Mutating a minibinder against a bacterial DUF4442 domain-containing protein

The starting design is a helical minibinder of 64 residues that rests its first and third helices against a bacterial DUF4442 domain-containing protein. Every structure and every effect on binding described here is predicted by computation rather than measured.

Target sequence: MVQVPMIGYLAPKVIELNEHRCEILIPLRRRSRNHLSSMYFGALCVGADCAGGLIAFEEAARSEIPVSIVFKSIRGDFLKRPEADVHFVCEDGKKTRTLIELAVASGERKEQAVEILAYTTNPNKEIVARFELMLSVKARKKS

Starting binder sequence: DRVLDELNYLLDKFASGELTAEEVDREFQALLDYLEAEGSEESKQAIRHVEAFKGFIARWVANQ

This is the structural model for those sequences.
Amino acid sequence: MVQVPMIGYLAPKVIELNEHRCEILIPLRRRSRNHLSSMYFGALCVGADCAGGLIAFEEAARSEIPVSIVFKSIRGDFLKRPEADVHFVCEDGKKTRTLIELAVASGERKEQAVEILAYTTNPNKEIVARFELMLSVKARKKS
Amino acid sequence: DRVLDELNYLLDKFASGELTAEEVDREFQALLDYLEAEGSEESKQAIRHVEAFKGFIARWVANQ
Repeated sequence: MVQVPMIGYLAPKVIELNEHRCEILIPLRRRSRNHLSSMYFGALCVGADCAGGLIAFEEAARSEIPVSIVFKSIRGDFLKRPEADVHFVCEDGKKTRTLIELAVASGERKEQAVEILAYTTNPNKEIVARFELMLSVKARKKS
Repeated sequence: DRVLDELNYLLDKFASGELTAEEVDREFQALLDYLEAEGSEESKQAIRHVEAFKGFIARWVANQ
């Protein structure tokens, strides 16, 4: 319930989506800002989930065999205070495609971490956080 | 990318509450129907983008 209002509150925008890379922008607005004028850690987690999630579903759409995608966990390292709009980039598209192909070929659940980097660009590009999403994939069968 | 712009528009309307998850899903399906009928290689690429957004939003809804 709360999750849907939270994503709406953050106004995420997909800047790029292709077979290699997904980039998400979350603007630093009063809605995403904590009392120290920095983006909430929870907002950073949502941005990372969007970036890793969208590219995973993009790669899953390539599979003729339907797959089940689960994100079992998220880990994040907060490196700098994000005091501007934050970009979230996942560049693990090919790695994810390989994982999906292995899951389909074997019929077994396959898992790997994908990395998302969060950065600001104003005035210079600075990495503000690093995330790992644990991606778990299995070929779908009727239950 | 015109398809990505449309998908961001729909994501924005879902995120703002202006469209319900069901209304957004109908828009995704209408877009898929159009792209499948067109049949070009560019449309096949665009279909993958639509499927990605559709699956992602469905996961968000299911995890409420």

Helix 3 supplies most of the interface, laying Ala52, Phe53 and Phe56 across a largely hydrophobic surface that includes the target's Val14, Leu17, Leu54 and Phe57. The target's charged Asp49, Glu58 and Arg62 border this patch. Each trial mutates the working design, meaning the best design so far.

Problem 1. Binder Asn8, in helix 1, touches target Val14 and hydrogen-bonds to its backbone. What does N8V do?

Solution. The calculation disfavors it, so Asn8 stays. Valine still touches Val14, but its side chain cannot hydrogen-bond. That loss probably outweighs a new bond between binder Gln45 and target Glu58.

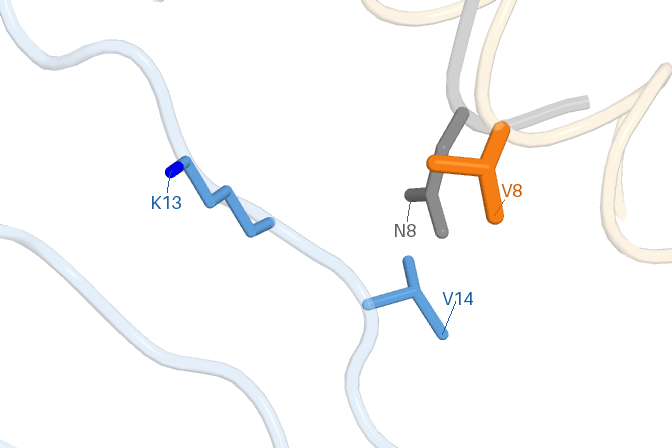
N8V, with the old side chain in gray, the new one in orange, and target Lys13 and Val14 in blue. These views use one predicted model apiece and draw its polar contacts as dashes; a bond that most other predictions lack is treated as absent in the text.

Problem 2. Binder Arg59, in helix 3, forms a salt bridge with target Asp49 and lies against target Phe57 and Phe71. How does R59N fare?

Solution. It is favored and enters the working design. Asn59 keeps only the Phe57 contact, so the contacts do not explain the gain. Possibly the salt bridge does not repay the cost of immobilizing and partly desolvating a long, charged side chain.

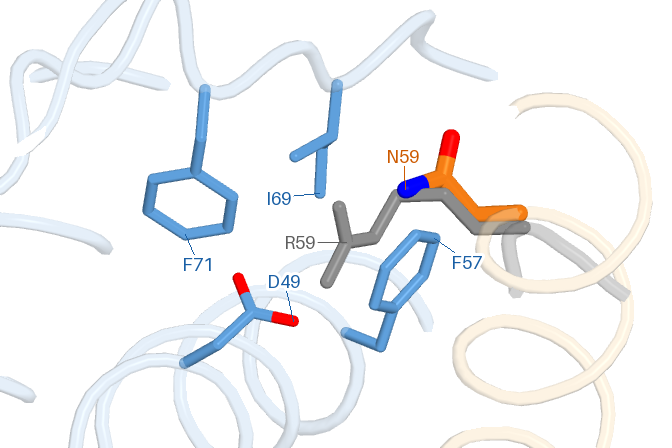
R59N beside target Asp49, Phe57, Ile69 and Phe71.

Problem 3. Binder Leu4, in helix 1, touches target Val14. Binder His49, in helix 3, rests on target Leu17 and hydrogen-bonds to its backbone and to target Glu58. What follows from L4D/H49N?

Solution. The pair is strongly disfavored and is dropped. Asp4 has no stable target contact, while Asn49 keeps the Leu17 interactions but lacks the Glu58 bond here. Trading a hydrophobic contact for a charge at position 4 is a plausible cause, though this trial does not separate the mutations.

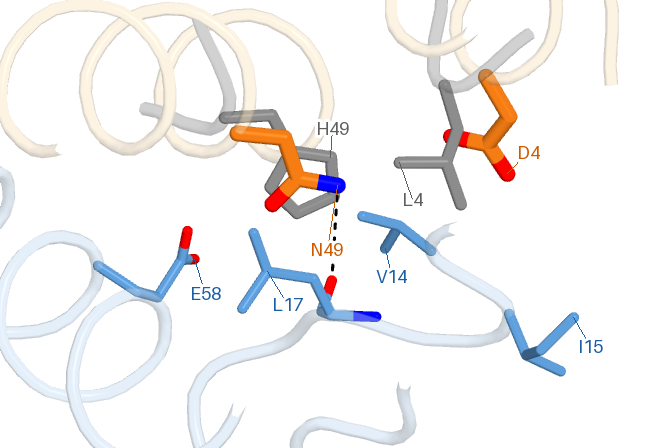
L4D/H49N with target Val14, Ile15, Leu17 and Glu58.

Problem 4. In helix 3, binder Ala52 sits against target Phe57 and Glu58, while binder Phe56 covers target Asp49, Cys50, Gly53, Leu54 and Phe57. How does A52V/F56H compare?

Solution. The calculation strongly disfavors it, and neither mutation is kept. The binder can no longer be placed reliably on the target. Valine may crowd a space suited to alanine, and the more polar histidine may suit the hydrophobic patch poorly.

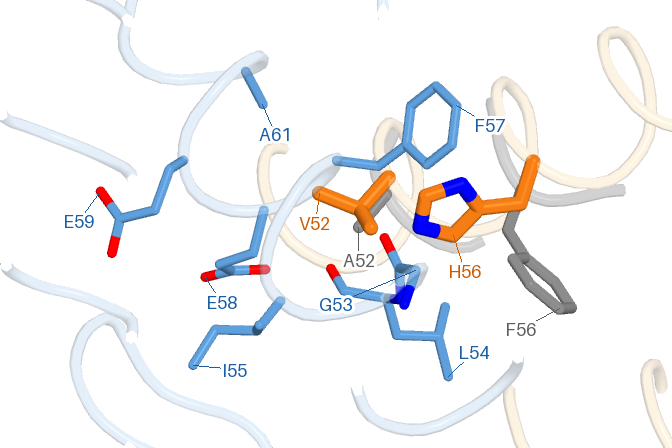
A52V/F56H laid onto the earlier design's pose, near target Gly53, Leu54, Phe57 and Glu58.

Problem 5. Binder Leu11, in helix 1, touches target Pro12, and binder Phe53, in helix 3, nestles among target Val14, Leu17 and Leu54. What is the effect of L11Y/F53G?

Solution. This variant is heavily disfavored and set aside. Tyr11 meets Val14 instead, and Gly53 only grazes Leu54. Binder Ala15 and Phe56 gain contacts with target Gly8 and Ile7, respectively, while binder Gln64 leaves target Gln3. Glycine probably leaves a hydrophobic gap and weakens the helix, although Tyr11 may share the blame.

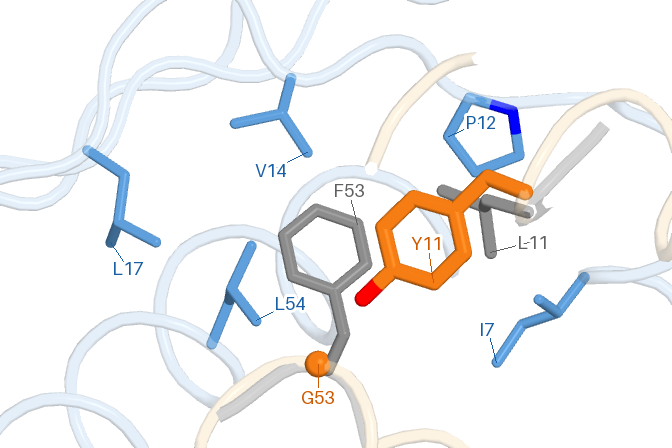
L11Y/F53G among target Ile7, Pro12, Val14, Leu17 and Leu54.

Problem 6. Binder Ser16, in helix 1, lightly brushes target Gly8, and binder Ala52 lies against target Phe57 and Glu58. What happens with S16A/A52I?

Solution. It is disfavored by a wide margin, leaving the working design unchanged. No dependable bound arrangement emerges. As in trial 4, position 52 receives a larger, branched residue, which suggests crowding, though both trials include a second mutation.

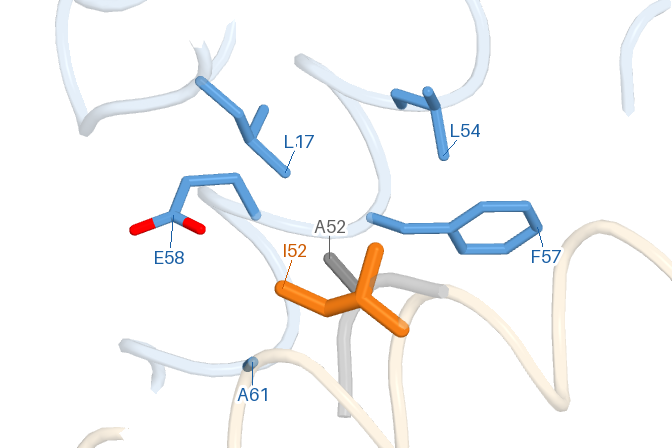
A52I with target Leu17, Leu54, Phe57, Glu58 and Ala61.

Problem 7. Binder Ala52 contacts target Phe57 and Glu58, and the binder's terminal Gln64 touches target Gln3. How does A52G/Q64F fare?

Solution. The calculation strongly disfavors the pair, which is discarded. Gly52 only skims target Phe57, Glu58 and Ala61, and Phe64 hardly reaches Gln3. Binder His49 loses its bond to the target Leu17 backbone and binder Arg48 leaves Ala61, although His49 gains contact with Glu58 and binder Trp60 with target Asp49. The alanine methyl may both seat and stabilize the helix, but its effect is not isolated.

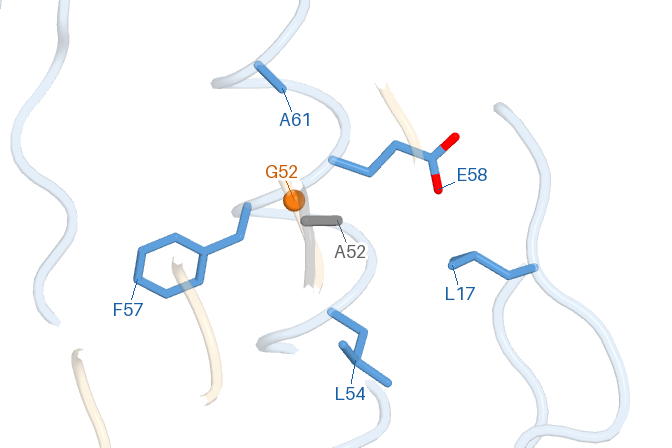
A52G with target Leu17, Leu54, Phe57, Glu58 and Ala61.

Problem 8. Binder Arg48, in helix 3, touches target Ala61 and Arg62, bringing like charges together. Binder Phe56 lies over target Asp49, Cys50, Gly53, Leu54 and Phe57. What does R48Y/F56Y do?

Solution. The calculation favors it, and both mutations are carried forward. Tyr48 keeps the contacts with Ala61 and Arg62, and binder Gln45 gains a hydrogen bond to Arg62. Tyr56 covers much the same patch and hydrogen-bonds to Asp49. Relief of charge repulsion, the new bonds, or both could account for the gain.

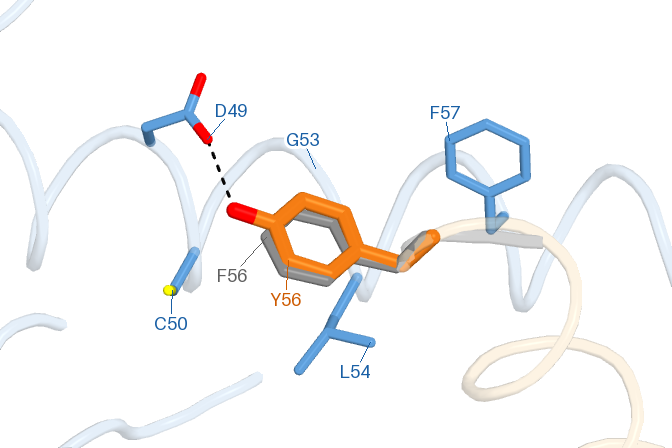
F56Y with target Asp49, Cys50, Gly53, Leu54 and Phe57.

Problem 9. Binder Phe53 now rests against target Val14 and Leu17. What comes of adding a hydroxyl through F53Y?

Solution. It is strongly disfavored, so Phe53 remains. Tyrosine touches the same residues, and the contacts offer no explanation. One possibility is that the hydroxyl sheds water in a nonpolar site without finding a hydrogen-bond partner.

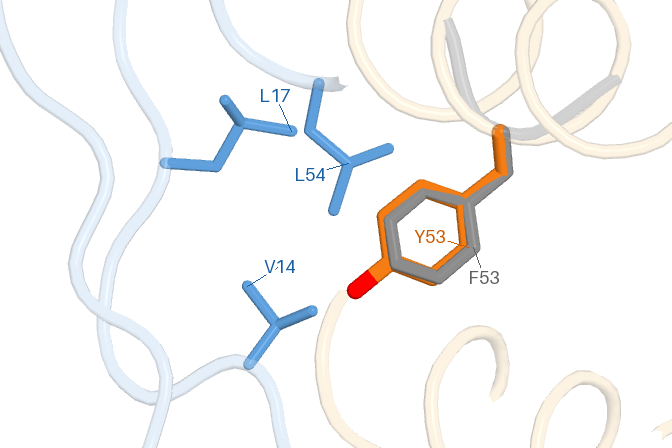
F53Y beside target Val14, Leu17 and Leu54.

Problem 10. Binder Tyr56 hydrogen-bonds to target Asp49 and covers target Cys50, Gly53, Leu54 and Phe57, while binder Gln64 just brushes target Gln3. How does Y56R/Q64V compare?

Solution. The variant is sharply disfavored and is not adopted. Arg56 forms a salt bridge with Asp49 but loses Cys50, Val64 meets target Val2 and Val4, and binder Trp60 gains a hydrogen bond to Asp49 and contact with Cys50. These additions may fail to offset replacing an aromatic ring with a charge on a hydrophobic surface, though Val64 could also contribute.

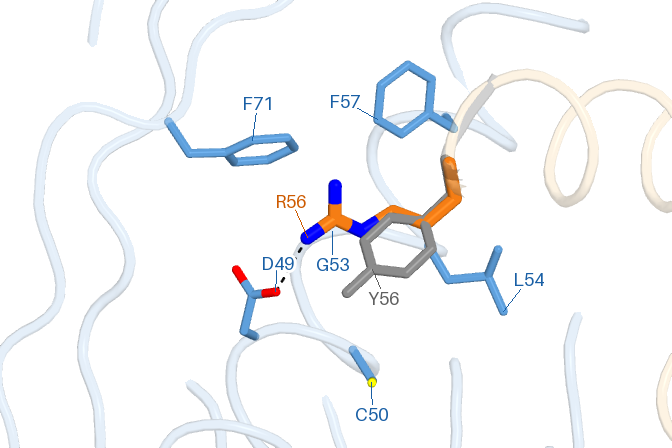
Y56R with target Asp49, Cys50, Gly53, Leu54, Phe57 and Phe71.

Problem 11. Binder Glu51, in helix 3, leans on target Ala61. What is the effect of E51D?

Solution. The calculation has no real preference, and Glu51 stays. The shorter aspartate scarcely reaches Ala61, while binder Asn8 picks up target Lys13. The contact from position 51 appears to matter little.

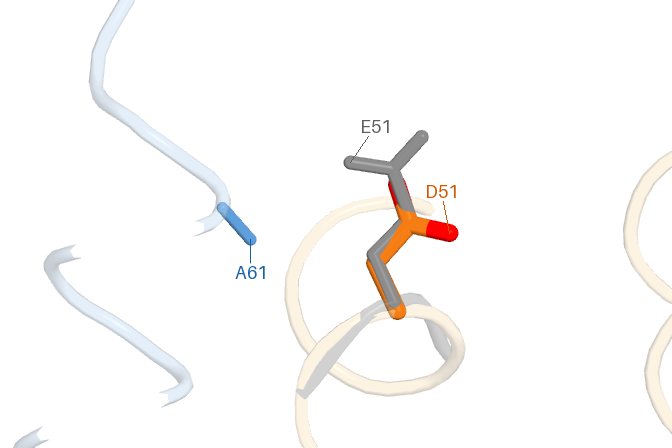
E51D beside target Ala61.

Problem 12. Binder Gly17, in a loop, has no lasting target contact. Binder Tyr56 bonds to target Asp49 and lies over the patch around target Leu54. What follows from G17A/Y56F?

Solution. It is neither favored nor disfavored, so the working design stands. Ala17 also stays off the target, and Phe56 keeps the ring contacts without the hydrogen bond. Unless Ala17 masks a loss, the ring matters more than the hydroxyl, hinting that R48Y drives the gain in trial 8.

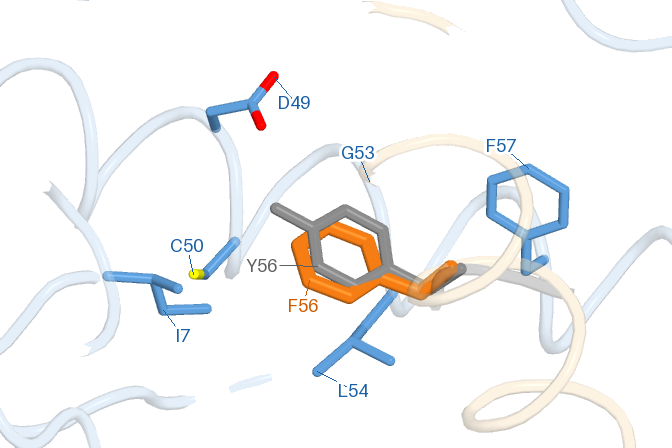
Y56F with target Ile7, Asp49, Cys50, Gly53, Leu54 and Phe57.

Problem 13. Binder His49 touches target Leu17 and hydrogen-bonds to its backbone and to target Glu58. Binder Trp60, in helix 3, contacts target Val4 and Ile7. How does H49N/W60Y fare?

Solution. The pair is favored by the calculation and joins the working design. Asn49 preserves the interactions of histidine, Tyr60 keeps Ile7 but not Val4, and binder Asn8 gains contact with target Lys13. The smaller side chains may fit more comfortably, but neither can be credited alone. The result also points toward L4D as the main liability in trial 3.

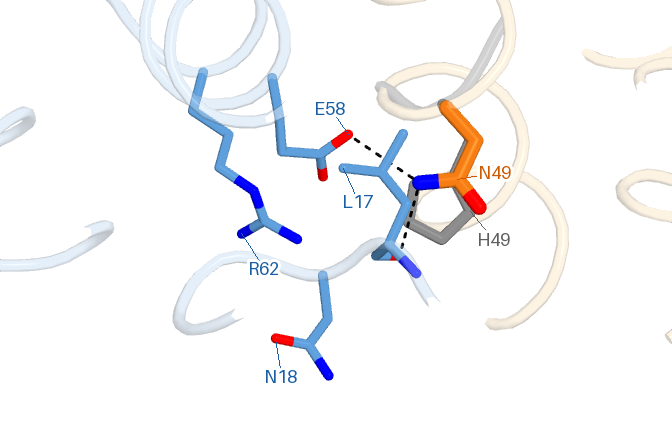
H49N with target Leu17, Asn18, Glu58 and Arg62.

Problem 14. Binder Gln64, at the chain's end, makes only glancing contact with target Gln3. What does Q64N do?

Solution. The calculation rates it about level, and Gln64 is retained. Asn64 touches Gln3 just as lightly, as seems reasonable for a similar amide at the edge of the interface.

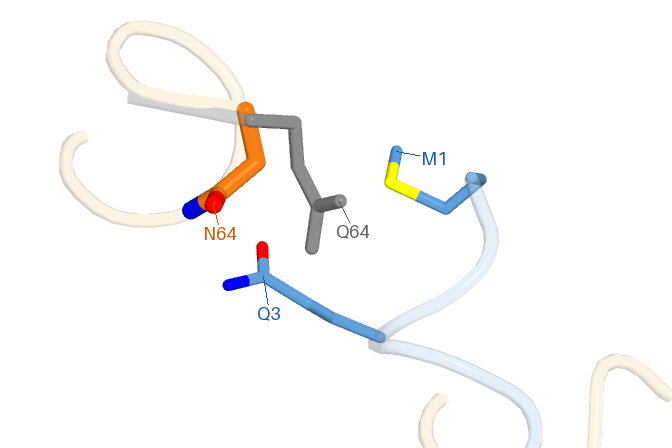
Q64N near target Met1 and Gln3.

Problem 15. Binder Ala52 still lies against target Phe57 and Glu58. What happens with A52T?

Solution. Threonine is strongly disfavored, so alanine stays. The model finds no trustworthy placement for the binder. This single mutation shows that position 52 alone can upset the predicted complex. Threonine, valine and isoleucine all branch next to the backbone, so they probably crowd this site as well as suiting a helix less than alanine does.

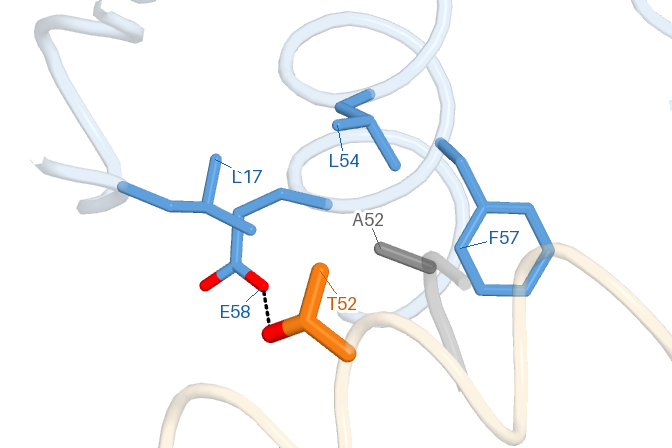
A52T with target Leu17, Leu54, Phe57 and Glu58.

Problem 16. Binder Phe28, in helix 2, has no consistent target contact. Binder Asn49 touches target Leu17 and bonds to its backbone and to target Glu58. How does F28Y/N49H compare?

Solution. The calculation disfavors it, and it is not kept. Tyr28 remains off the interface and His49 makes the same interactions, so the contacts leave the result unexplained. Together with trial 13, it is consistent with a preference for Asn49, but Tyr28 could instead disturb the binder's own fold.

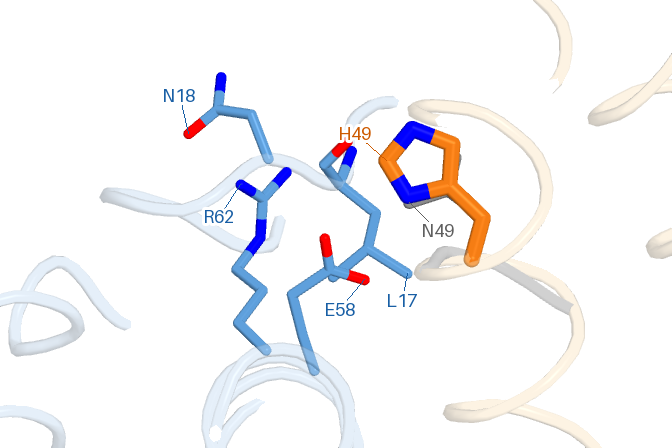
N49H with target Leu17, Asn18, Glu58 and Arg62.

The best design overall comes from trial 13 and carries R48Y/H49N/F56Y/R59N/W60Y. The calculation strongly favors it over the starting design and predicts its interface with confidence.

Final binder sequence: DRVLDELNYLLDKFASGELTAEEVDREFQALLDYLEAEGSEESKQAIYNVEAFKGYIANYVANQ

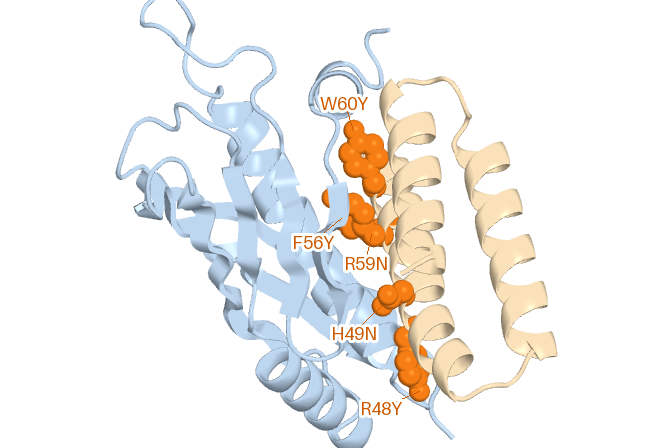
The final complex, with the target in pale blue, the binder in pale orange, and side chains that differ from the start as orange spheres.

Against this target, the predictions favor a helix with a closely fitted hydrophobic center. They prefer alanine at binder position 52, against target Phe57 and Glu58, and phenylalanine at 53, among target Val14, Leu17 and Leu54. At binder position 56, either phenylalanine or tyrosine appears to serve.

Around that center, the favored designs reach the target backbone with polar side chains, binder Asn8 to target Val14 and binder Asn49 to target Leu17, and keep the hydrophobic binder Leu4 beside Val14. They also place neutral Tyr48 by target Arg62, Asn59 by target Phe57 and Tyr60 by target Ile7, although the evidence for positions 4, 48, 49, 56 and 60 comes from paired mutations. Binder positions 51 and 64 tolerate conservative changes.

The predictions argue against branched residues or glycine at 52, tyrosine or glycine at 53, histidine or arginine at 56, aspartate at 4 and valine at 8, with A52T, F53Y and N8V the cases tested alone. They give no reason to pursue a salt bridge to target Asp49, since both comparisons favor the design without one.